Nanobody variants against a TIGR03757 family protein

The target was a TIGR03757 family integrating conjugative element protein from Betaproteobacteria.

Target sequence: MLMHKPTTESNRQLARARRMPWLAGWILAASVHAQPASTDLYRGITKVEVFANSAMVITGGEPLRYQLAIYRLDALKNVEAAINQRLPKTEAAARAYFQANQAEIKKQITPHVLSAANGIALARHYKIDRLPAIVVDGANVIYGVPDVPQALALVQQHRAAAAKR

Starting nanobody, numbered sequentially along the chain: EVQLVESGGGVVQPGGSLRLSCAASGFTLDEYFLYWYRQAAGIERELIAAILTSGFTLYVDSVKGRFTISRDNSENTMYLQMNSLRAEDTGLYYCATDNPGRGPFDFDYWGQGTLVTVSS

Co-folded model of the target and the binder:
């Protein structure tokens, strides 16, 4: 992952010990201001779209906090492979199996086909060129980060930096 | 070189029919999943129909019963028969295939599309 480094603590903590000498002739100074707390992680986040292949472990999604969609772009090939493993070995028996089970097979695979196909269309719209990718609010794209909270932290850091400019 | 070329779009009255064609070159259609997408103005492309290598067909609810996807392996061409057309079916129609080359991002064939206009 190549992002600009997080800002170091530039304004933080009382680094210097304060003393109250009997002469009291100097002013001790230094204040530390904390960086935004982790509870700001979800501030302004409404939609998170994850693009991945089936082998990638995506962690930390919070669908109660924002709209979450996870698109497995290789799902169609996995569905077809699973069907082929279940087929009888002869063409006639395979055709009979499909005829007997067509409605159930369609019911099981339709959500996966629709999700994968829509995910591919969205990935092209966002110009996604590597996986994993996390798109936040249709605007910020984070590559190479499979942990959603980590991706959101990077987005919040970027937004905070942009607000100060 | 892999190519998909859509044709057969046009202007039709509500209730009318059109048949779209998607001619393929550089690969054999029956080895890949095939898709029809449509894009109405101001909306992202949406999947409307698919045909799997096994021959299974899938449709979104809005077109089920009205549209039929098929393929003709001797012509290396996929078709979308559209019946009982409605105003909301107006849009650019694209054919696509899962990647005959590599990876999920080598999905090159949305073509230029063929325009379907359903005018009242």
């Amino acid at each position: 992952m190549l992002m600009h480094k997080p800002t170091t603590e530039s304004n933080r903590q009382l680094a210097r010990a304060r003393r109250m000498p009997w002469l009291a002739g100097w002013i001790l100074a230094a204040s530390v201001h904390a960086q935004p707390a982790s509870t700001d992680l979800y501030r302004g986040i409404t939609k998170v779209e994850v693009f991945a292949n089936s082998a990638m472990v995506i962690t930390g999604g919070e669908p109660l906090r924002y709209q979450l969609a996870i698109y497995r772009l290789d799902a169609l090939k996995n569905v077809e492979a699973a069907i082929n493993q279940r087929l009888p070995k002869t063409e006639a028996a395979a055709r009979a199996y499909f005829q007997a089970n067509q409605a159930e097979i369609k019911k099981q695979i339709t959500p996966h086909v629709l999700s994968a196909a829509n995910g591919i269309a969205l990935a092209r719209h966002y110009k996604i060129d590597r996986l994993p990718a996390i798109v936040v609010d249709g605007a910020n794209v984070i590559y190479g980060v499979p942990d959603v909270p980590q991706a959101l932290a990077l987005v919040q850091q970027h937004r905070a930096a942009a607000a100060k400019r | 070189e892999v190519q998909l070329v859509e044709s057969g779009g046009g202007v039709v009255q509500p209730g009318g029919s059109l048949r779209l064609s998607c001619a393929a070159s550089g690969f054999t259609l029956d080895e890949y999943f095939l898709y029809w997408y449509r894009q109405a103005a101001g909306i992202e492309r949406e999947l409307i129909a698919a045909i799997l290598t096994s021959g299974f067909t899938l449709y979104v609810d809005s077109v089920k019963g009205r549209f039929t996807i098929s393929r003709d392996n001797s012509e290396n061409t996929m078709y979308l028969q559209m019946n009982s057309l409605r105003a909301e079916d107006t849009g650019l129609y694209y054919c696509a295939t899962d990647n005959p080359g590599r990876g999920p991002f080598d999905f090159d064939y949305w073509g230029q599309g063929t325009l379907v206009t359903v005018s009242s």

All structures and outcomes described here came from computation, and none was measured in an experiment.

The first variant changed the binder's phenylalanine 33, in CDR1, to leucine. The starting nanobody could not be placed reliably on the target, so Phe33 had no assignable partners. With this replacement, binding would probably be about the same. The placement stayed uncertain, and the starting design remained the parent sequence.

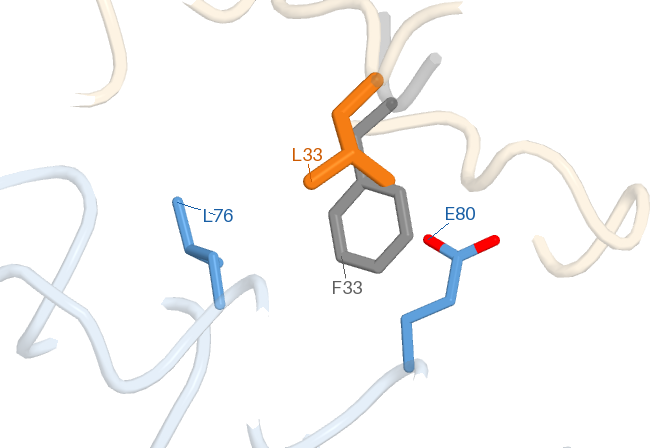
Phenylalanine 33 to leucine, with the old side chain gray, the new one orange and target Leu76 and Glu80 blue. These views use one predicted model apiece and draw its polar contacts as dashes; the text follows the consensus of the predictions, so the two can differ.

In CDR2, threonine 53, whose partners were equally uncertain, was changed to histidine. Compared with the parent sequence, the variant was predicted to be equivalent. No dependable binding geometry emerged, and Thr53 stayed.

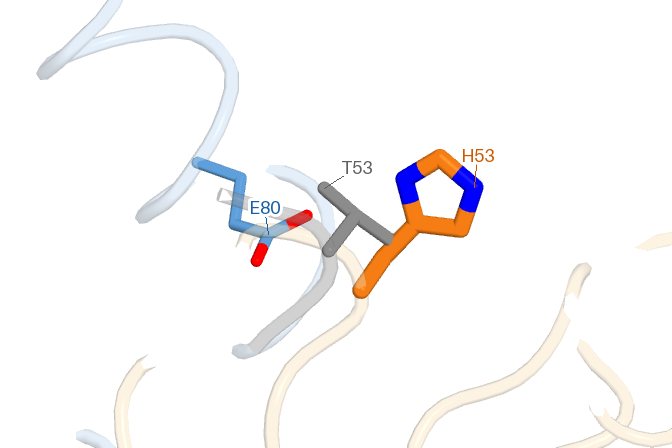
Threonine 53 to histidine, shown with target Glu80.

Tyrosine 35 in CDR1, also without assignable contacts, was changed to valine. Carrying this replacement, the binder was expected to hold the target about as well as the parent sequence did. Val35 made no consistent contact and was not kept.

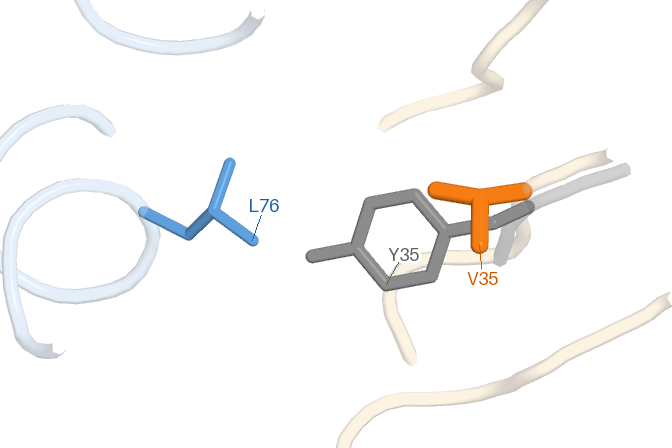
Tyrosine 35 to valine, shown with target Leu76.

Aspartate 108 in CDR3, likewise lacking defined partners, was changed to leucine. When this replacement was applied, predicted binding strengthened. Leu108 rested against Ile120 on a target helix. An aliphatic side chain probably suited this nonpolar neighbour better than a carboxylate, which is costly to remove from water. The variant became the parent sequence.

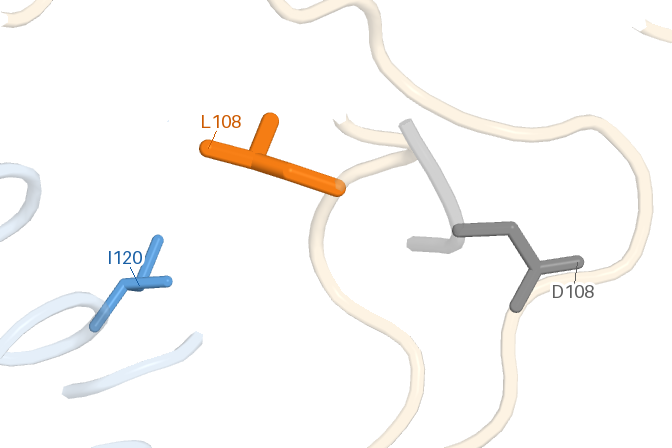
Aspartate 108 to leucine beside target Ile120, with the old binder laid onto the new pose.

Serine 54 in CDR2, which lay against target Phe98, was changed to asparagine. With this change, binding would probably be unaffected. Asn54 met the same ring, suggesting that either small polar residue could serve, and Ser54 was retained.

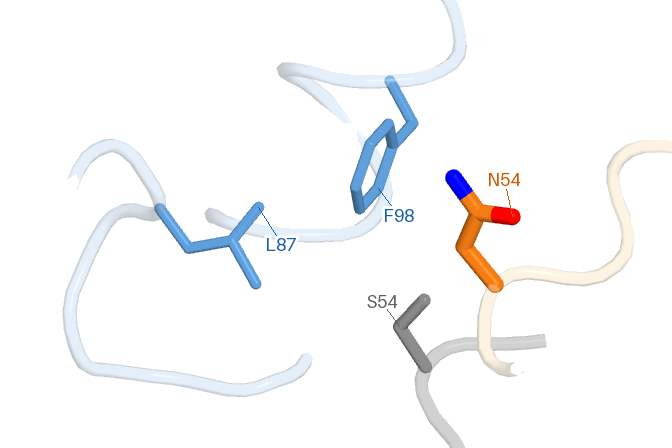
Serine 54 to asparagine, shown with target Leu87 and Phe98.

Arginine 102 in CDR3, which had no lasting contact with the target, was changed to aspartate. The computed comparison with the parent sequence came out about even. Asp102 found no partner either, which probably explained why reversing the charge mattered so little. Arg102 stayed.

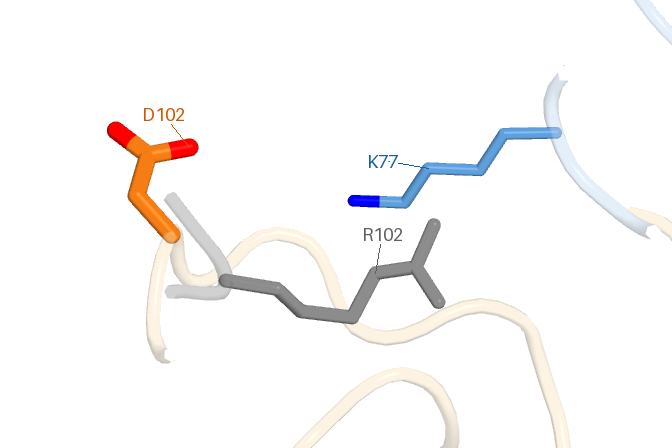
Arginine 102 to aspartate, shown with target Lys77.

The next variant combined arginine 102 to glycine with phenylalanine 105 to tryptophan, both in CDR3. Arg102 had no regular partner, while Phe105 lay against Asp129, Arg130 and Leu131 in a target loop. Carrying both replacements, the binder formed a modelled interaction that roughly matched that of the parent sequence. Gly102 remained unengaged, and Trp105 touched the same loop residues, so the larger ring apparently added little. Neither was kept.

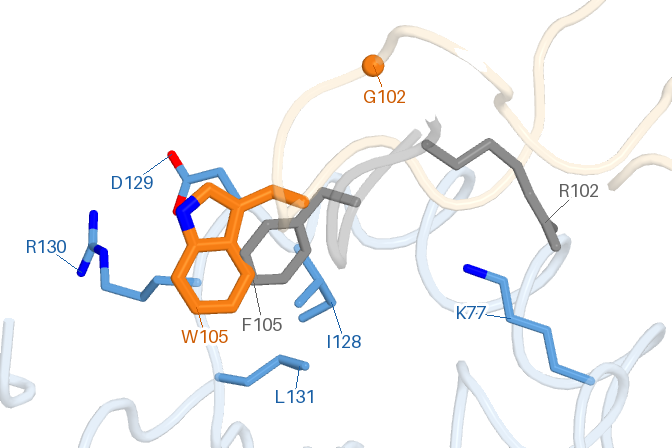
Arginine 102 to glycine and phenylalanine 105 to tryptophan, with target Lys77 and Ile128 through Leu131.

Phenylalanine 33 to tyrosine in CDR1 was paired with phenylalanine 56 to leucine in CDR2. Phe33 had touched target Glu80, and Phe56 had lain against target Phe98, Gln102, Ile105, Lys106 and Ile109. When both were applied, predicted binding strengthened greatly. Tyr33 met target Leu76 and Glu80 and formed a hydrogen bond to the latter, while Leu56 kept Gln102 and Lys106. Elsewhere, binder Leu52 reached target Leu76 and binder Phe105 reached target Leu73 and Ile128, although binder Glu44 and Phe107 lost contacts. Tyrosine's hydroxyl offered a plausible explanation, since it can donate a hydrogen bond to a carboxylate, but neither replacement was tested alone. Both entered the parent sequence.

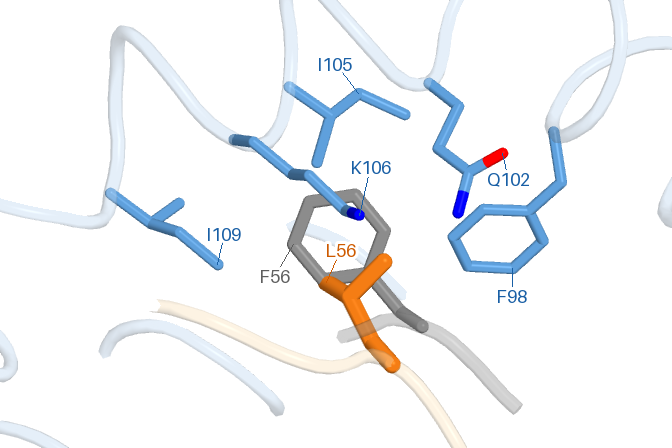
Phenylalanine 56 to leucine, shown with target Phe98, Gln102, Ile105, Lys106 and Ile109.

Leucine 58 to serine in CDR2 was paired with leucine 108 to aspartate in CDR3. Leu58 had touched target Lys106, Ile109 and Val113, and Leu108 had touched Ile120. With these replacements, binding would probably be severely compromised. Ser58 touched target Thr110 and Val113 and hydrogen-bonded to Thr110, while Asp108 only grazed Ile120 and Arg124. Binder Thr57 also lost its backbone hydrogen bond to target Lys106. The new bond apparently could not repay the loss of nonpolar packing, though each replacement's share was unknown. Both leucines stayed.

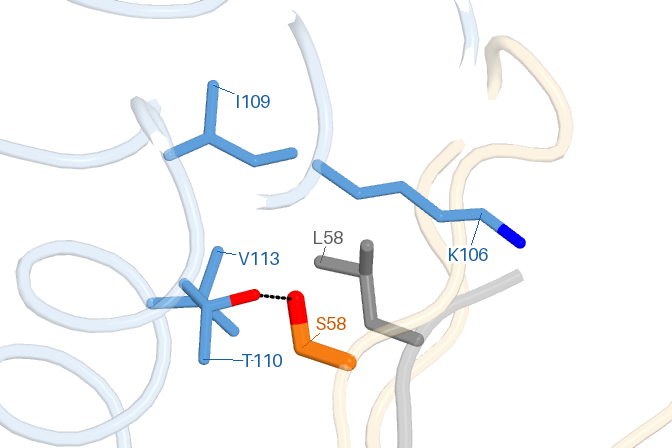
Leucine 58 to serine, shown with target Lys106, Ile109, Thr110 and Val113.

Leucine 108, the partner of target Ile120, was then changed to tyrosine. Set against the parent sequence, the variant was predicted to bind similarly. Tyr108 still covered Ile120, which binder Pro104 now reached too. The position seemed to accept either an aliphatic or an aromatic surface, and Leu108 was retained.

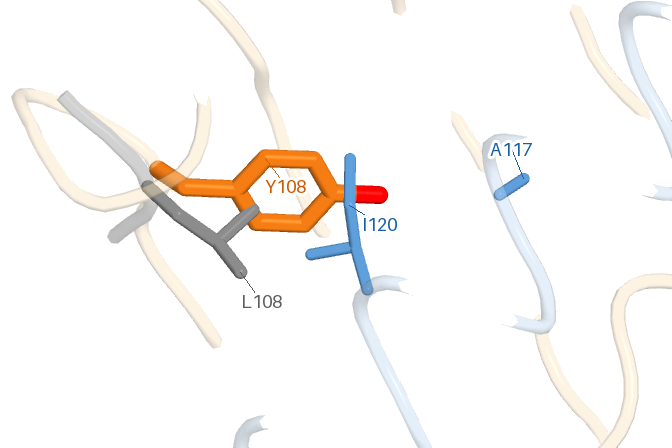
Leucine 108 to tyrosine, shown with target Ala117 and Ile120.

Leucine 58, lying against target Lys106, Ile109 and Val113, was changed to phenylalanine. Carrying it, the binder formed a stronger predicted interaction than the parent sequence. Phe58 kept those partners and added Thr110, probably because its broad ring covered more of the helix face. Binder Tyr33 also gained target Lys77, and binder Tyr35 and Tyr37 gained Ile120. In exchange, Tyr35 left target Leu76, and binder Leu47 lost target Leu114 and a backbone hydrogen bond to Asn118. Phe58 joined the parent sequence.

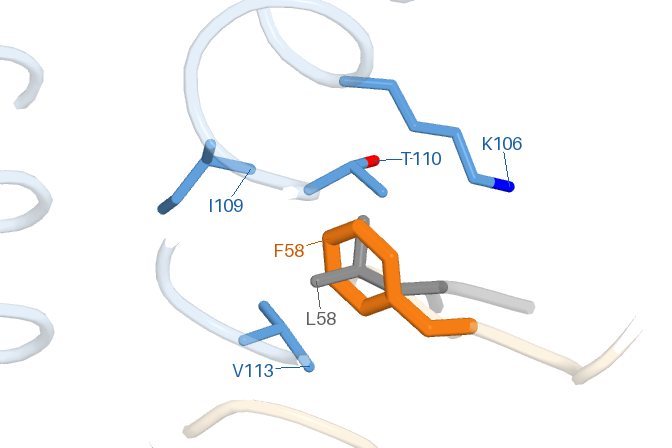
Leucine 58 to phenylalanine, shown with target Lys106, Ile109, Thr110 and Val113.

Glycine 101 in CDR3, which only brushed target Lys77, was changed to leucine. When this replacement was applied, modelled binding weakened. Leu101 found no stable partner. Despite some new contacts elsewhere, binder Tyr37, Leu52 and Pro104 lost target Ile120, Val113 and Leu131, respectively. Glycine may have allowed a loop shape that leucine could not easily adopt, and it was retained.

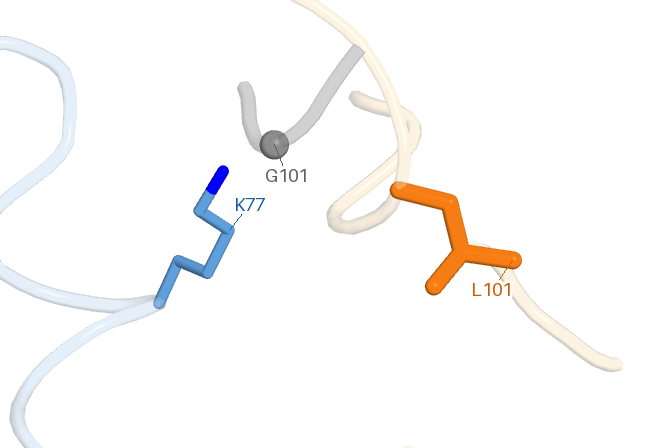
Glycine 101 to leucine, shown with target Lys77.

Tyrosine 35 to valine was tried on the current parent sequence, where Tyr35 lay against target Ala117 and Ile120. With this replacement, binding would probably be compromised. Val35 made no persistent contact, and although other contacts formed, binder Tyr33 lost its hydrogen bond to target Glu80 and binder Tyr37 left Ile120. Valine was probably too short to reach the helix, and Tyr35 stayed. The same replacement had looked neutral earlier, perhaps because there had been no settled interface to disturb.

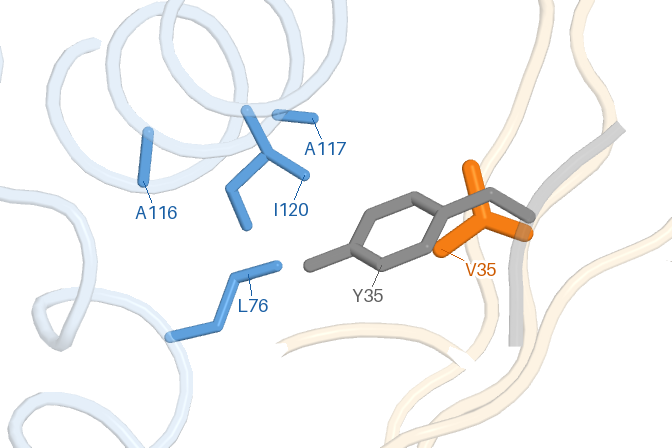
Tyrosine 35 to valine, shown with target Leu76, Ala116, Ala117 and Ile120.

Tyrosine 35, with the same partners, was next changed to glycine. Relative to the parent sequence, the prediction was far worse. Gly35 did not engage the target, and the nanobody shifted, making new contacts through its Leu47 and Leu52 while its Tyr33 lost target Lys77 and Glu80. Together with the valine result, this suggested that the large side chain helped seat the binder. The variant was dropped.

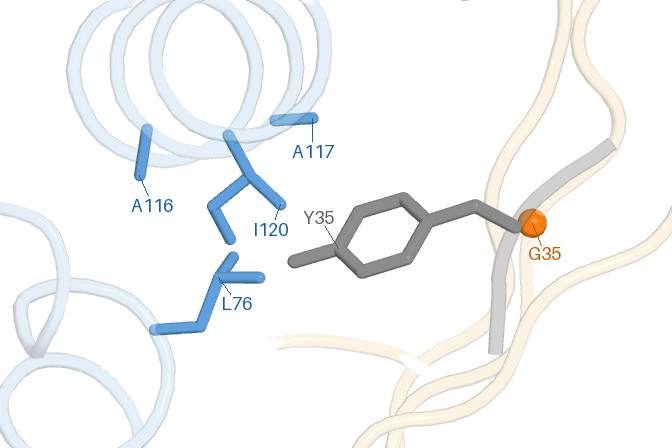
Tyrosine 35 to glycine, shown with target Leu76, Ala116, Ala117 and Ile120.

Tyrosine 33, which touched target Leu76, Lys77 and Glu80 and hydrogen-bonded to Glu80, was changed to threonine. Carrying it, the binder was expected to bind far more weakly than the parent sequence. Thr33 kept a hydrogen bond to Glu80 but lost the packing, and binder Tyr35 and Tyr37 came away from target Ile120. A hydroxyl without the ring was apparently insufficient, and Tyr33 stayed.

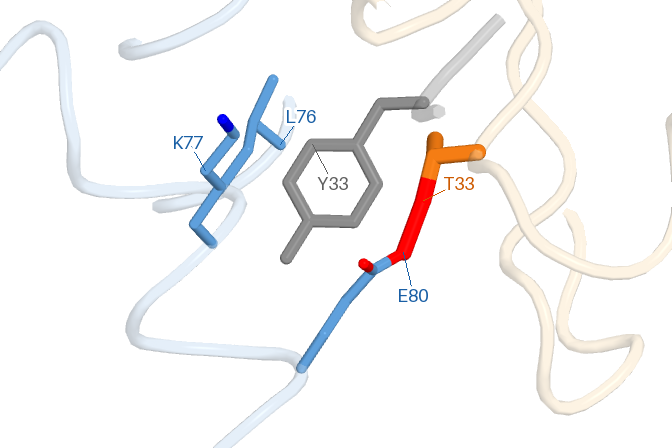
Tyrosine 33 to threonine, shown with target Leu76, Lys77 and Glu80.

Tyrosine 33, starting from those same contacts, was also changed to proline. When this was applied, predicted binding weakened sharply. Pro33 touched only target Leu76. In CDR3, Pro104 lost target Leu131, and Phe105 lost target Leu73 and Ala123. Proline lacked both the reach and the hydroxyl of tyrosine, and may also have constrained the backbone. It was not kept.

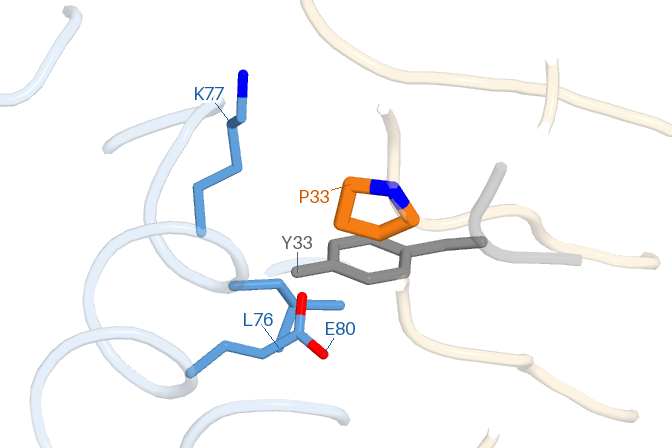
Tyrosine 33 to proline, shown with target Leu76, Lys77 and Glu80.

Threonine 57 in CDR2, whose backbone hydrogen-bonded to target Lys106, was changed to glutamine. With this replacement, binding would probably be much the same. Gln57 made the same bond, which presumably depended little on the side chain. Thr57 was retained.

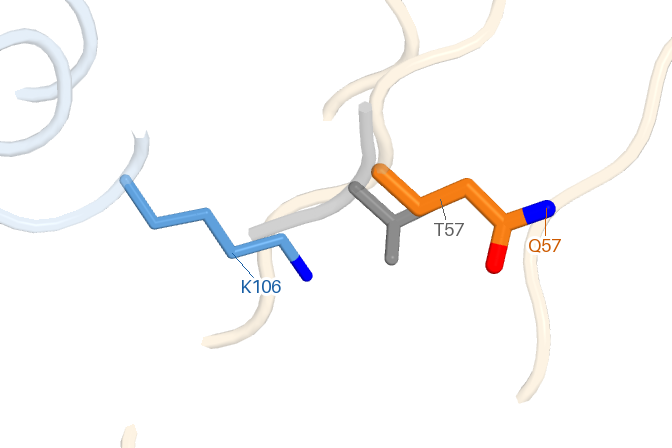
Threonine 57 to glutamine, shown with target Lys106.

The best design overall carried phenylalanine 33 to tyrosine, phenylalanine 56 to leucine, leucine 58 to phenylalanine and aspartate 108 to leucine. It was predicted to bind far better than the starting nanobody, with a confidently modelled interface.

Final sequence: EVQLVESGGGVVQPGGSLRLSCAASGFTLDEYYLYWYRQAAGIERELIAAILTSGLTFYVDSVKGRFTISRDNSENTMYLQMNSLRAEDTGLYYCATDNPGRGPFDFLYWGQGTLVTVSS

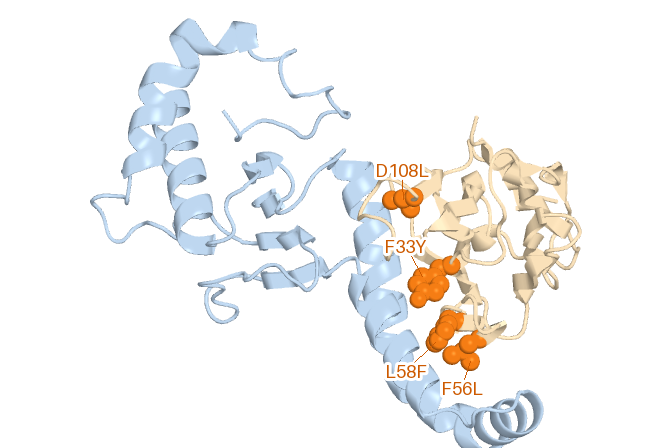
The whole final complex, with the target pale blue, the binder pale orange and side chains that differ from the start as orange spheres.

Against this target, the predictions favored aromatic and nonpolar side chains laid along its helices. Binder position 33 did best as tyrosine, combining packing against target Leu76, Lys77 and Glu80 with a hydrogen bond to Glu80. Position 35 favored tyrosine against target Ala117 and Ile120, position 58 phenylalanine across Lys106, Ile109, Thr110 and Val113, and position 108 leucine or tyrosine on Ile120. Leucine fitted position 56, though its own contribution was never isolated, and an aromatic residue at 105 covered the target loop around Asp129 to Leu131. In the final model, binder Thr53 and Ser54 added hydrogen bonds to target Glu80, and the untested framework residues Tyr37 and Trp110 lay against target Ile120 and Ala121.

The predictions disfavored smaller residues at binder positions 33 and 35, leucine in place of Gly101, and aspartate at 108, including in combination with serine at 58. The replacements tried at 54, 57 and 102 offered no predicted gain.